The target is a bacterial PIN-family protein, the putative toxin of a toxin-antitoxin system. The site is a largely helical surface, with a hydrophobic patch bordered by loops and positively charged side chains.

Target sequence: MLKVCLDTNVWLSGIAYSGPPAEVVTMAMGRKFQIVTSSFILDEMERNLVTKFGVHFKKAKALRFRIAQIADVYDPKGTVRVIKDHFADNLVLETAWIGRARYLVTGDKQHLLPLKIFRHVKILSSAEFLAELGR

Starting 67-residue minibinder: QNKFLEGVISFFETIVRKIFKRIKKRLKKKEKGKEEGKEEVIEKIIDAFLEVLERYQELRQRLRRRQ

In silico complex, binder last:
């Protein structure tokens, strides 16, 4: 099964808005690919659902728990330091790499997308990822 | 073994596609009309995802029991 890592903002945008991130998240929930993630990413998602989108904390926690049940969850050690002064982005890269994800899906045009590839992990926007799968 | 699991997964994907279609309609309505509070619409979307994930776990438990 194809392994894909989604950054935090793809999760949030996919839940809160329409567009390519919503389709990517729906594919993840429909088991079209194996989710590669970390507690760091899921904790950020949960926190932002509550603080930025006003979701009730029990519901955000339940969603986090259920995603973790179907995902491959990894704990990055902080050994990846490709992006200067952006610790969170480096943890996302490390998660995708140690989880053997084929793709990292992100909207980060400033730091992640310009890398294009990291140790066989192809870095794509949600729209680019959907196009790669012929959707 | 794989054929049975593929059949079960295909049926589950059909259900997910129907839920996804309903989610798309709600997201489109939210953007055009702004008739519901943003929180309430987002929570309904999360409820749909939770339902999908819970049904998947129930199905996996039933398949595991048959092994």
């Amino acid at each position: 099964m194809l392994k894909v890592c989604l950054d935090t903002n793809v999760w949030l945008s996919g839940i809160a808005y329409s567009g390519p991130p919503a389709e990517v998240v729906t594919m993840a929930m429909g088991r079209k690919f194996q989710i590669v993630t970390s507690s760091f990413i899921l904790d950020e998602m949960e926190r932002n659902l509550v603080t930025k989108f006003g979701v009730h904390f029990k519901k955000a926690k339940a969603l986090r728990f259920r995603i973790a049940q179907i995902a491959d969850v990894y704990d990055p050690k902080g050994t990846v330091r490709v992006i200067k002064d952006h610790f969170a982005d480096n943890l996302v890269l490390e998660t995708a790499w140690i989880g053997r994800a084929r793709y990292l899906v992100t909207g980060d045009k400033q730091h992640l997308l310009p890398l294009k590839i990291f140790r066989h992990v192809k870095i794509l926007s949600s729209a680019e990822f959907l196009a790669e799968l012929g959707r | 073994q794989n054929k049975f699991l593929e059949g079960v997964i295909s049926f589950f994907e059909t259900i997910v596609r129907k839920i996804f279609k309903r989610i798309k309609k709600r997201l489109k309505k939210k953007e055009k009309g702004k008739e519901e509070g943003k929180e309430e619409v987002i929570e309904k979307i999360i409820d749909a995802f939770l339902e999908v994930l819970e049904r998947y776990q129930e199905l996996r438990q039933r398949l595991r029991r048959r092994q």

All structures and binding effects here are computed, not measured. Each round mutates the baseline, the best design so far. Mutated residues belong to the binder, and the partners they contact belong to the target.

Q: L27 touches Y17, I46 fills a pocket lined by I15, L49, V55, K59 and L63, and L53 rests on M29, R66 and I70. What does L27N+I46W+L53Q do to binding?

A: Predicted binding becomes far weaker. No reliable pose emerges; tryptophan may overfill the pocket while the polar replacements give up hydrophobic contact.

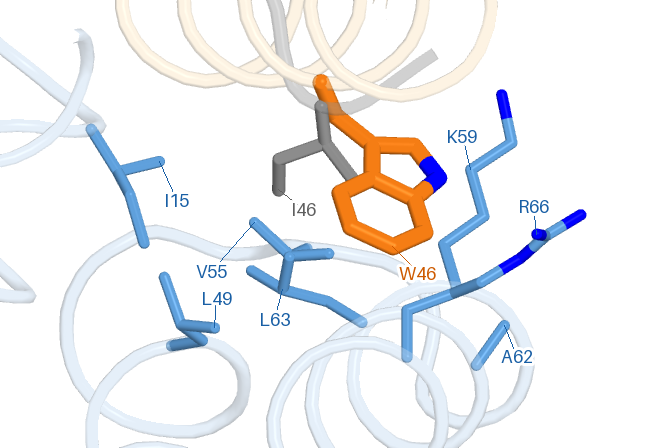
I46W near target I15, L49, V55 and L63, with the old side chain gray, the new one orange and target residues blue. In every panel, a dashed line is a polar contact in that particular model; the text counts only contacts that most of the models share.

Q: F49 covers V25 and M29, between the binder's I46 and L53. Does I46M+F49E+L53V gain or lose affinity?

A: It loses much of its predicted affinity. The model cannot place it confidently, and putting glutamate against hydrophobic residues is one plausible cause.

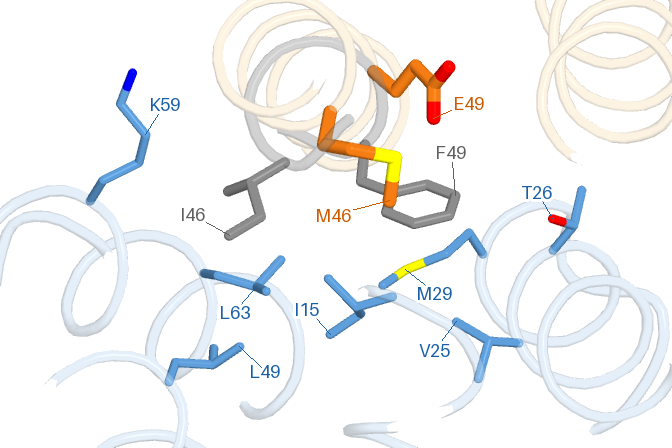
I46M+F49E, laid onto the earlier pose, near target I15, V25, M29 and L63.

Q: E13 forms a salt bridge with K32, I42 contacts A16 and F53, and F49 covers V25 and M29. Is E13Q+I42V+F49Y affinity-enhancing, affinity-reducing or neutral?

A: Affinity-enhancing in the prediction, so it becomes the baseline. Q13 loses the bridge and V42 keeps both partners. Y49 retains its packing and adds a hydrogen bond to T26, which may explain the gain.

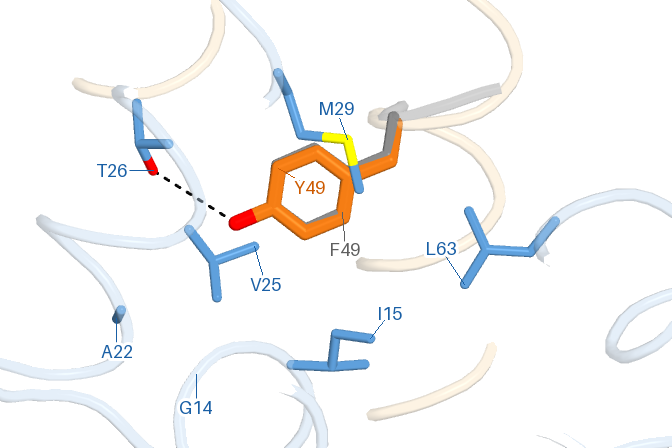
F49Y near target V25, T26 and M29.

Q: V42 touches A16 and F53, D47 pairs with K59, Y49 bonds to T26, and Y56 contacts R31 and I70. What consequence does V42W+D47W+Y49W+Y56N have?

A: Binding is expected to weaken sharply, with no dependable pose. Three tryptophans probably crowd the interface.

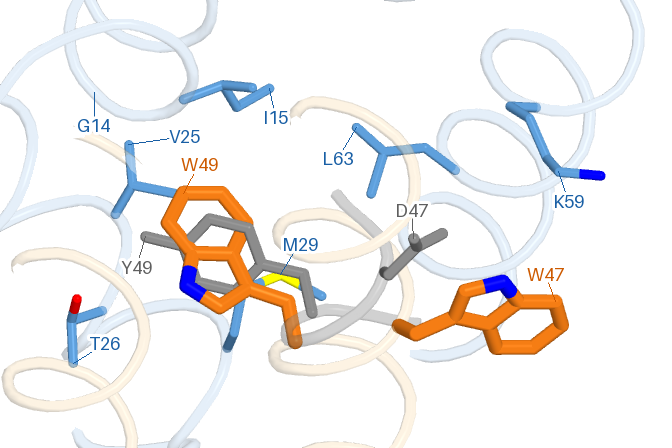
Y49W+D47W near target V25, T26, M29 and K59.

Q: V16 grazes G30, E36 has no steady partner, and I46 and L53 sit on the hydrophobic patch. Does V16I+E36R+I46V+L53Y gain or lose affinity?

A: It loses heavily in the computation, and its placement is uncertain. Valine may underfill the pocket, or tyrosine may fit poorly at 53.

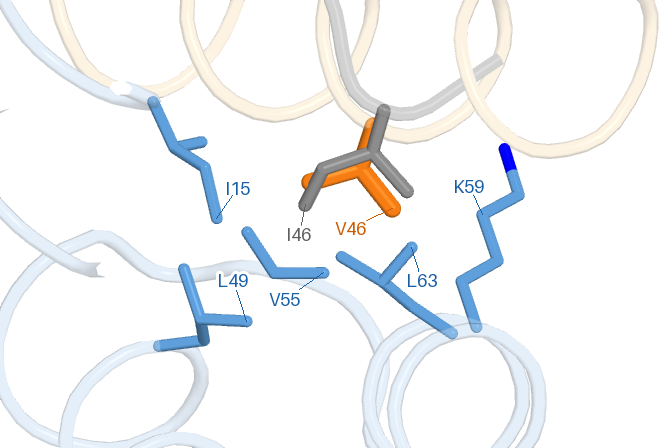
I46V near target I15, L49, V55 and L63.

Q: G37 lies in a loop without steady target contact, while I46 and L53 still hold the patch. How would you classify G37A+I46R+L53P?

A: Strongly affinity-reducing, as modelled, with no convincing pose. Arginine would bury a charge, and proline tends to break helices.

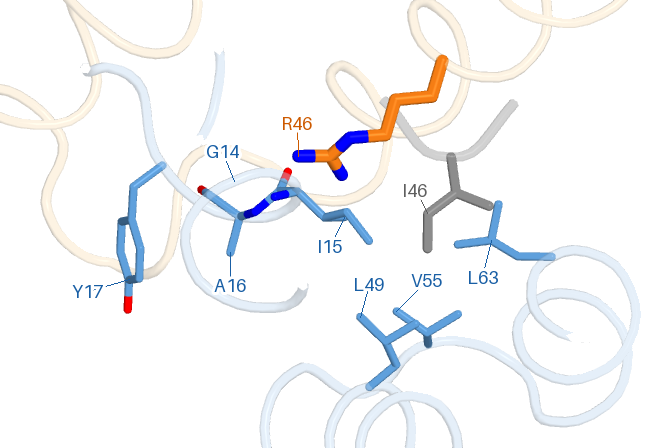
I46R, laid onto the earlier pose, near target I15, L49, V55 and L63.

Q: R17, K24 and K38 have no steady partners in the baseline, and E39 touches G54. How does R17F+K24R+K38Q+E39Q affect binding?

A: Predicted binding becomes stronger, and all four carry forward. F17 lies against E23, T26, M27 and R135, while R24 hydrogen-bonds to the G14 and Y17 backbones. Q38 reaches F53, and Q39 stays on G54. Recruiting more of the binder's first helix probably helps.

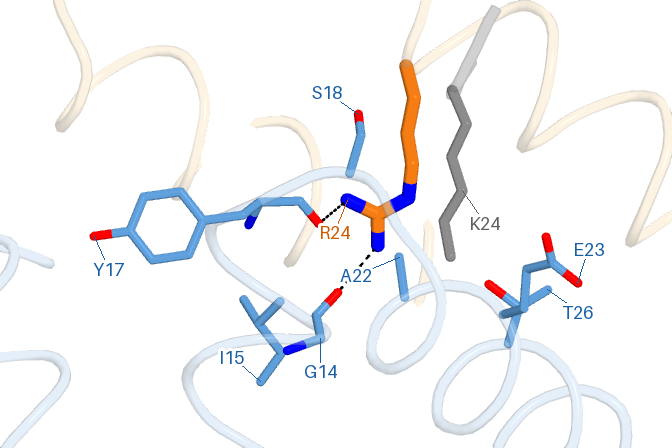
K24R near target G14, Y17 and A22.

Q: Q39 touches G54, Y56 rests on R31, and Q57 brushes R66. Does Q39W+Y56W+Q57D gain or lose affinity?

A: Its computed affinity drops steeply. W39 shifts to F53, which binder Q38 no longer touches, W56 stays on R31, and D57 gains a salt bridge with R66. These contacts don't explain so large a loss.

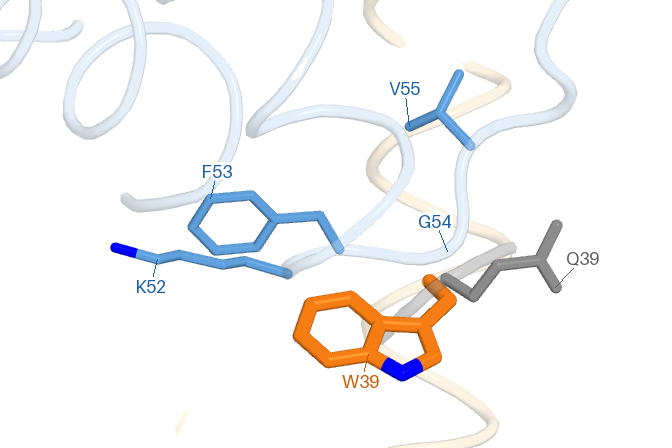
Q39W near target F53 and G54.

Q: R24 bonds to the target backbone, Y49 bonds to T26, L50 contacts A62, L63 and R66, and L53 contacts M29 and R66. Where does R24I+Y49F+L50M+L53A fall?

A: It is predicted to reduce affinity. I24 disengages, F49 still packs but lacks its hydrogen bond, M50 loses R66, and A53 loses M29. The cost may be shared among them.

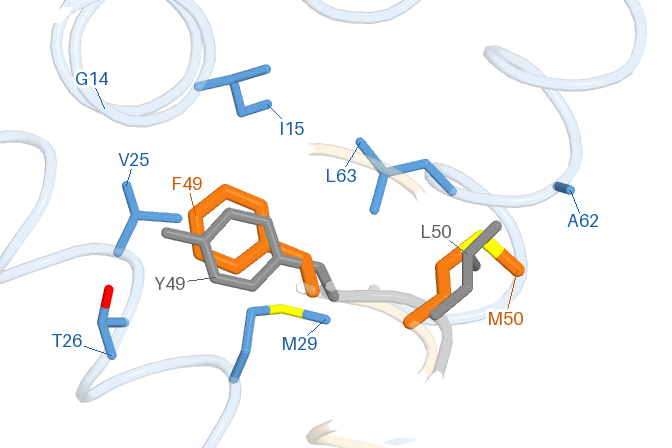
Y49F+L50M near target T26, M29, A62 and L63.

Q: I19 has no steady partner, V52 skims M29, and L53 contacts M29 and R66. What does I19K+V52M+L53M do to binding?

A: Modelled binding strengthens, giving a new baseline. K19 stays unengaged, M52 settles onto M29, and M53 keeps both partners. Binder K28 also picks up A16 and Y17. Methionine's flexible reach may improve coverage of the patch.

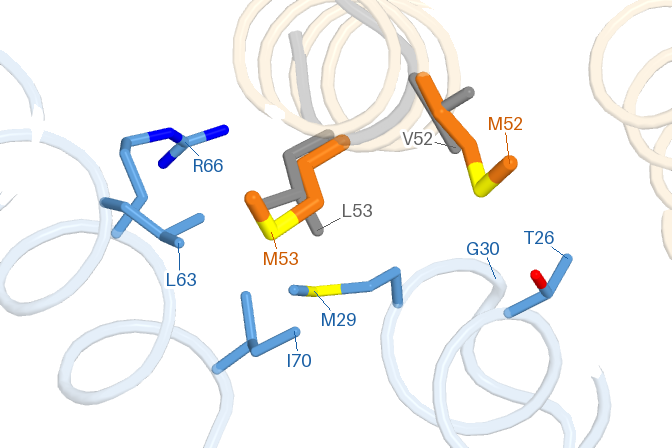
L53M+V52M near target M29, G30 and R66.

Q: F20 touches T26, L50 lies on L63 and R66, and E54 pairs with R66. Does F20I+L50E+E54D gain or lose affinity?

A: It suffers a large predicted loss. I20 leaves the target, E50 trades packing for a hydrogen bond to the L63 backbone, and D54 keeps the salt bridge. Lost packing is a possible cause.

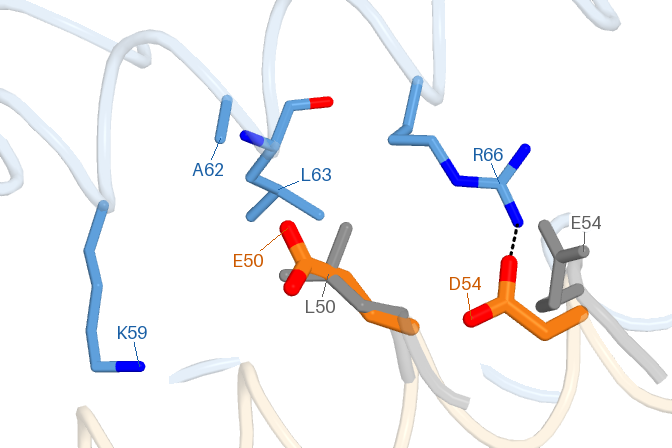
L50E+E54D near target L63 and R66.

Q: Q13 bonds to the G30 backbone, K28 to the A16 backbone and E43 to the H56 backbone, while L50 contacts L63 and R66. Is Q13Y+K28E+E43Q+L50M enhancing, reducing or neutral?

A: Affinity-reducing, by prediction. Y13 and E28 lose their hydrogen bonds, although Q43 adds one to H56 and M50 reaches A62. The missing bonds, or the lost negative charge beside K59, may outweigh those additions.

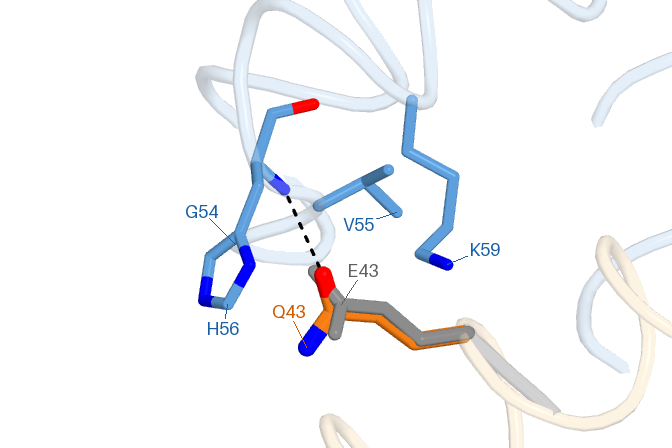
E43Q near target V55, H56 and K59.

Q: E43 contacts V55, H56 and K59, D47 pairs with K59, M52 covers M29, and Y56 rests on R31. What follows from E43I+D47E+M52H+Y56A?

A: Computed binding becomes much weaker. E47 preserves the salt bridge, but I43 keeps only V55, and H52 and A56 disengage. The interface probably suffers at both ends.

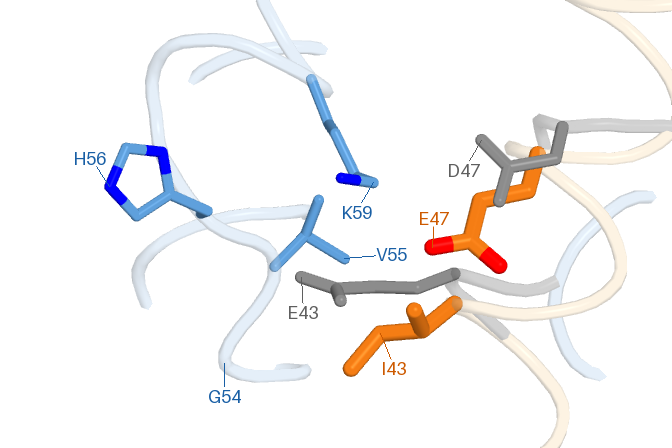
E43I+D47E near target V55, H56 and K59.

Q: F17 lies on T26, G30 and K32, K28 contacts A16 and Y17, and I46 fills its pocket. Does F17Y+K28Q+I46T gain or lose affinity?

A: Expected affinity falls a long way. The tyrosine adds a hydrogen bond to R135 and Q28 moves to S18, but T46 retains only L63. An underfilled pocket is the likeliest explanation.

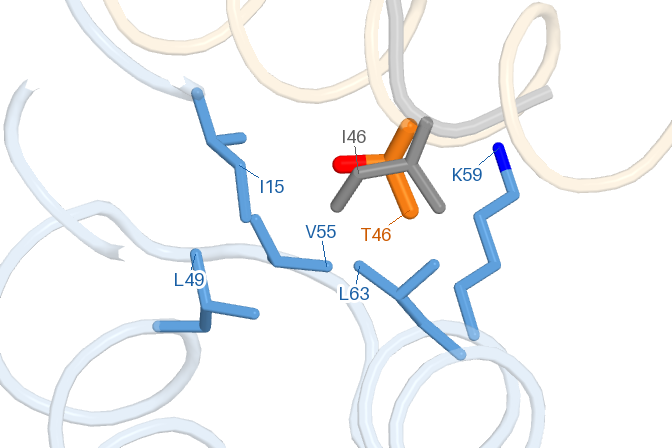
I46T near target I15, L49, V55 and L63.

Q: F20 touches T26, L50 contacts L63 and R66, and Y56 rests on R31. How does F20I+L50E+Y56L classify?

A: As strongly affinity-reducing in the model. I20 only grazes T26, E50 bonds to the L63 backbone, and L56 slips to G30. Giving up both aromatic rings may be costly.

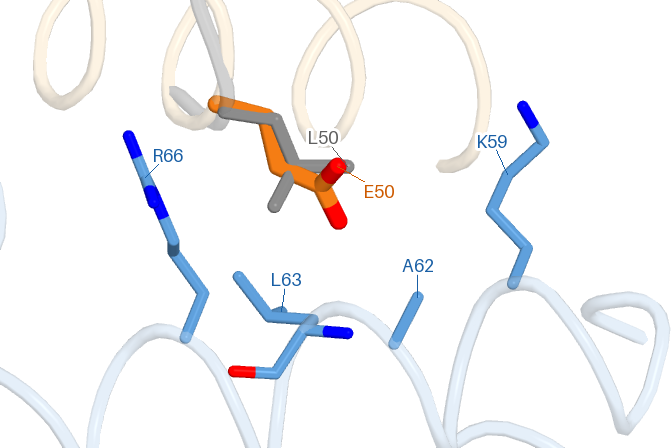
L50E near target A62, L63 and R66.

Q: K28 contacts A16 and Y17, I45 brushes I15, and Y49 spans I15, V25, T26 and M29. What does K28L+I45M+Y49K do to binding?

A: Predicted binding weakens greatly. L28 disengages, M45 remains marginal, and K49 loses V25 and T26. Lysine probably substitutes poorly for a ring on this hydrophobic surface.

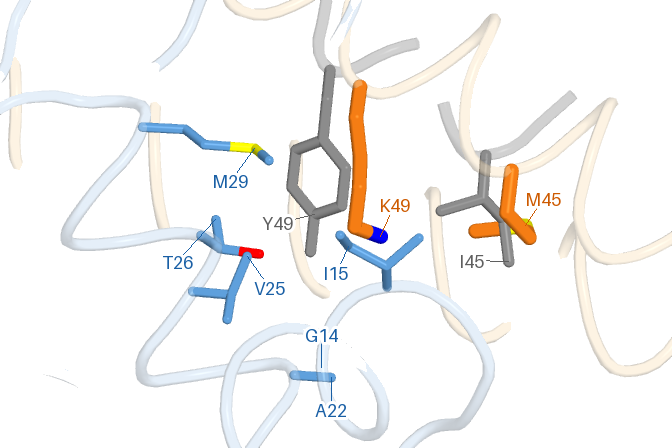
Y49K+I45M near target I15, V25, T26 and M29.

Q: K28 contacts A16 and Y17, L50 lies on L63 and R66, E54 pairs with R66, and R60 sits near the like-charged R31. Does K28L+L50E+E54D+R60M gain or lose affinity?

A: It gains predicted affinity and becomes the baseline. L28 touches S18, E50 makes only light contact, D54 keeps its bridge, and binder K21 now pairs with E23. M60 has no steady partner but removes a likely repulsion. Both earlier L50E variants also carried F20I, which casts suspicion on that mutation without isolating it.

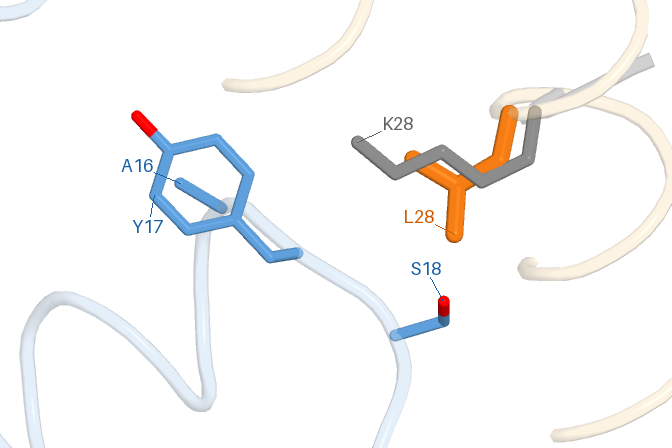
K28L near target A16, Y17 and S18.

This last variant is the best overall, with a confidently modelled interface and far better predicted binding than the start.

Final sequence: QNKFLEGVISFFQTIVFKKFKRIRKRLLKKEKGKEEGQQEVVEKIIDAYEEMMDRYQELMQRLRRRQ

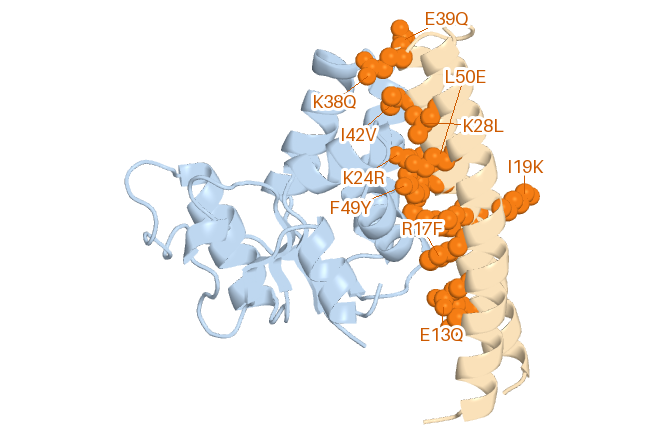
The final complex, with the target pale blue, the binder pale orange and side chains that differ from the start as orange spheres.

The predictions favor a hydrophobic center on the binder's second helix: isoleucine at 46 in the pocket by target I15, V55 and L63, valine at 42 against F53, and methionines at 52 and 53 over M29. Tyrosine suits 49, where it packs while bonding to T26, and 56, where it rests on R31.

Around that center, they favor acidic residues at 43, 47 and 54 facing target K59 and R66, and an uncharged residue at 60. The first helix widens the interface, with phenylalanines at 17 and 20 over target T26, glutamine at 13 by K32, and arginine at 24 by A22. Position 50 can tolerate glutamate.

They argue against replacing binder I46, F20 or Y56, putting a charge at 49, or loading the interface with tryptophan. Mutations always came in groups, so each of these preferences is an inference.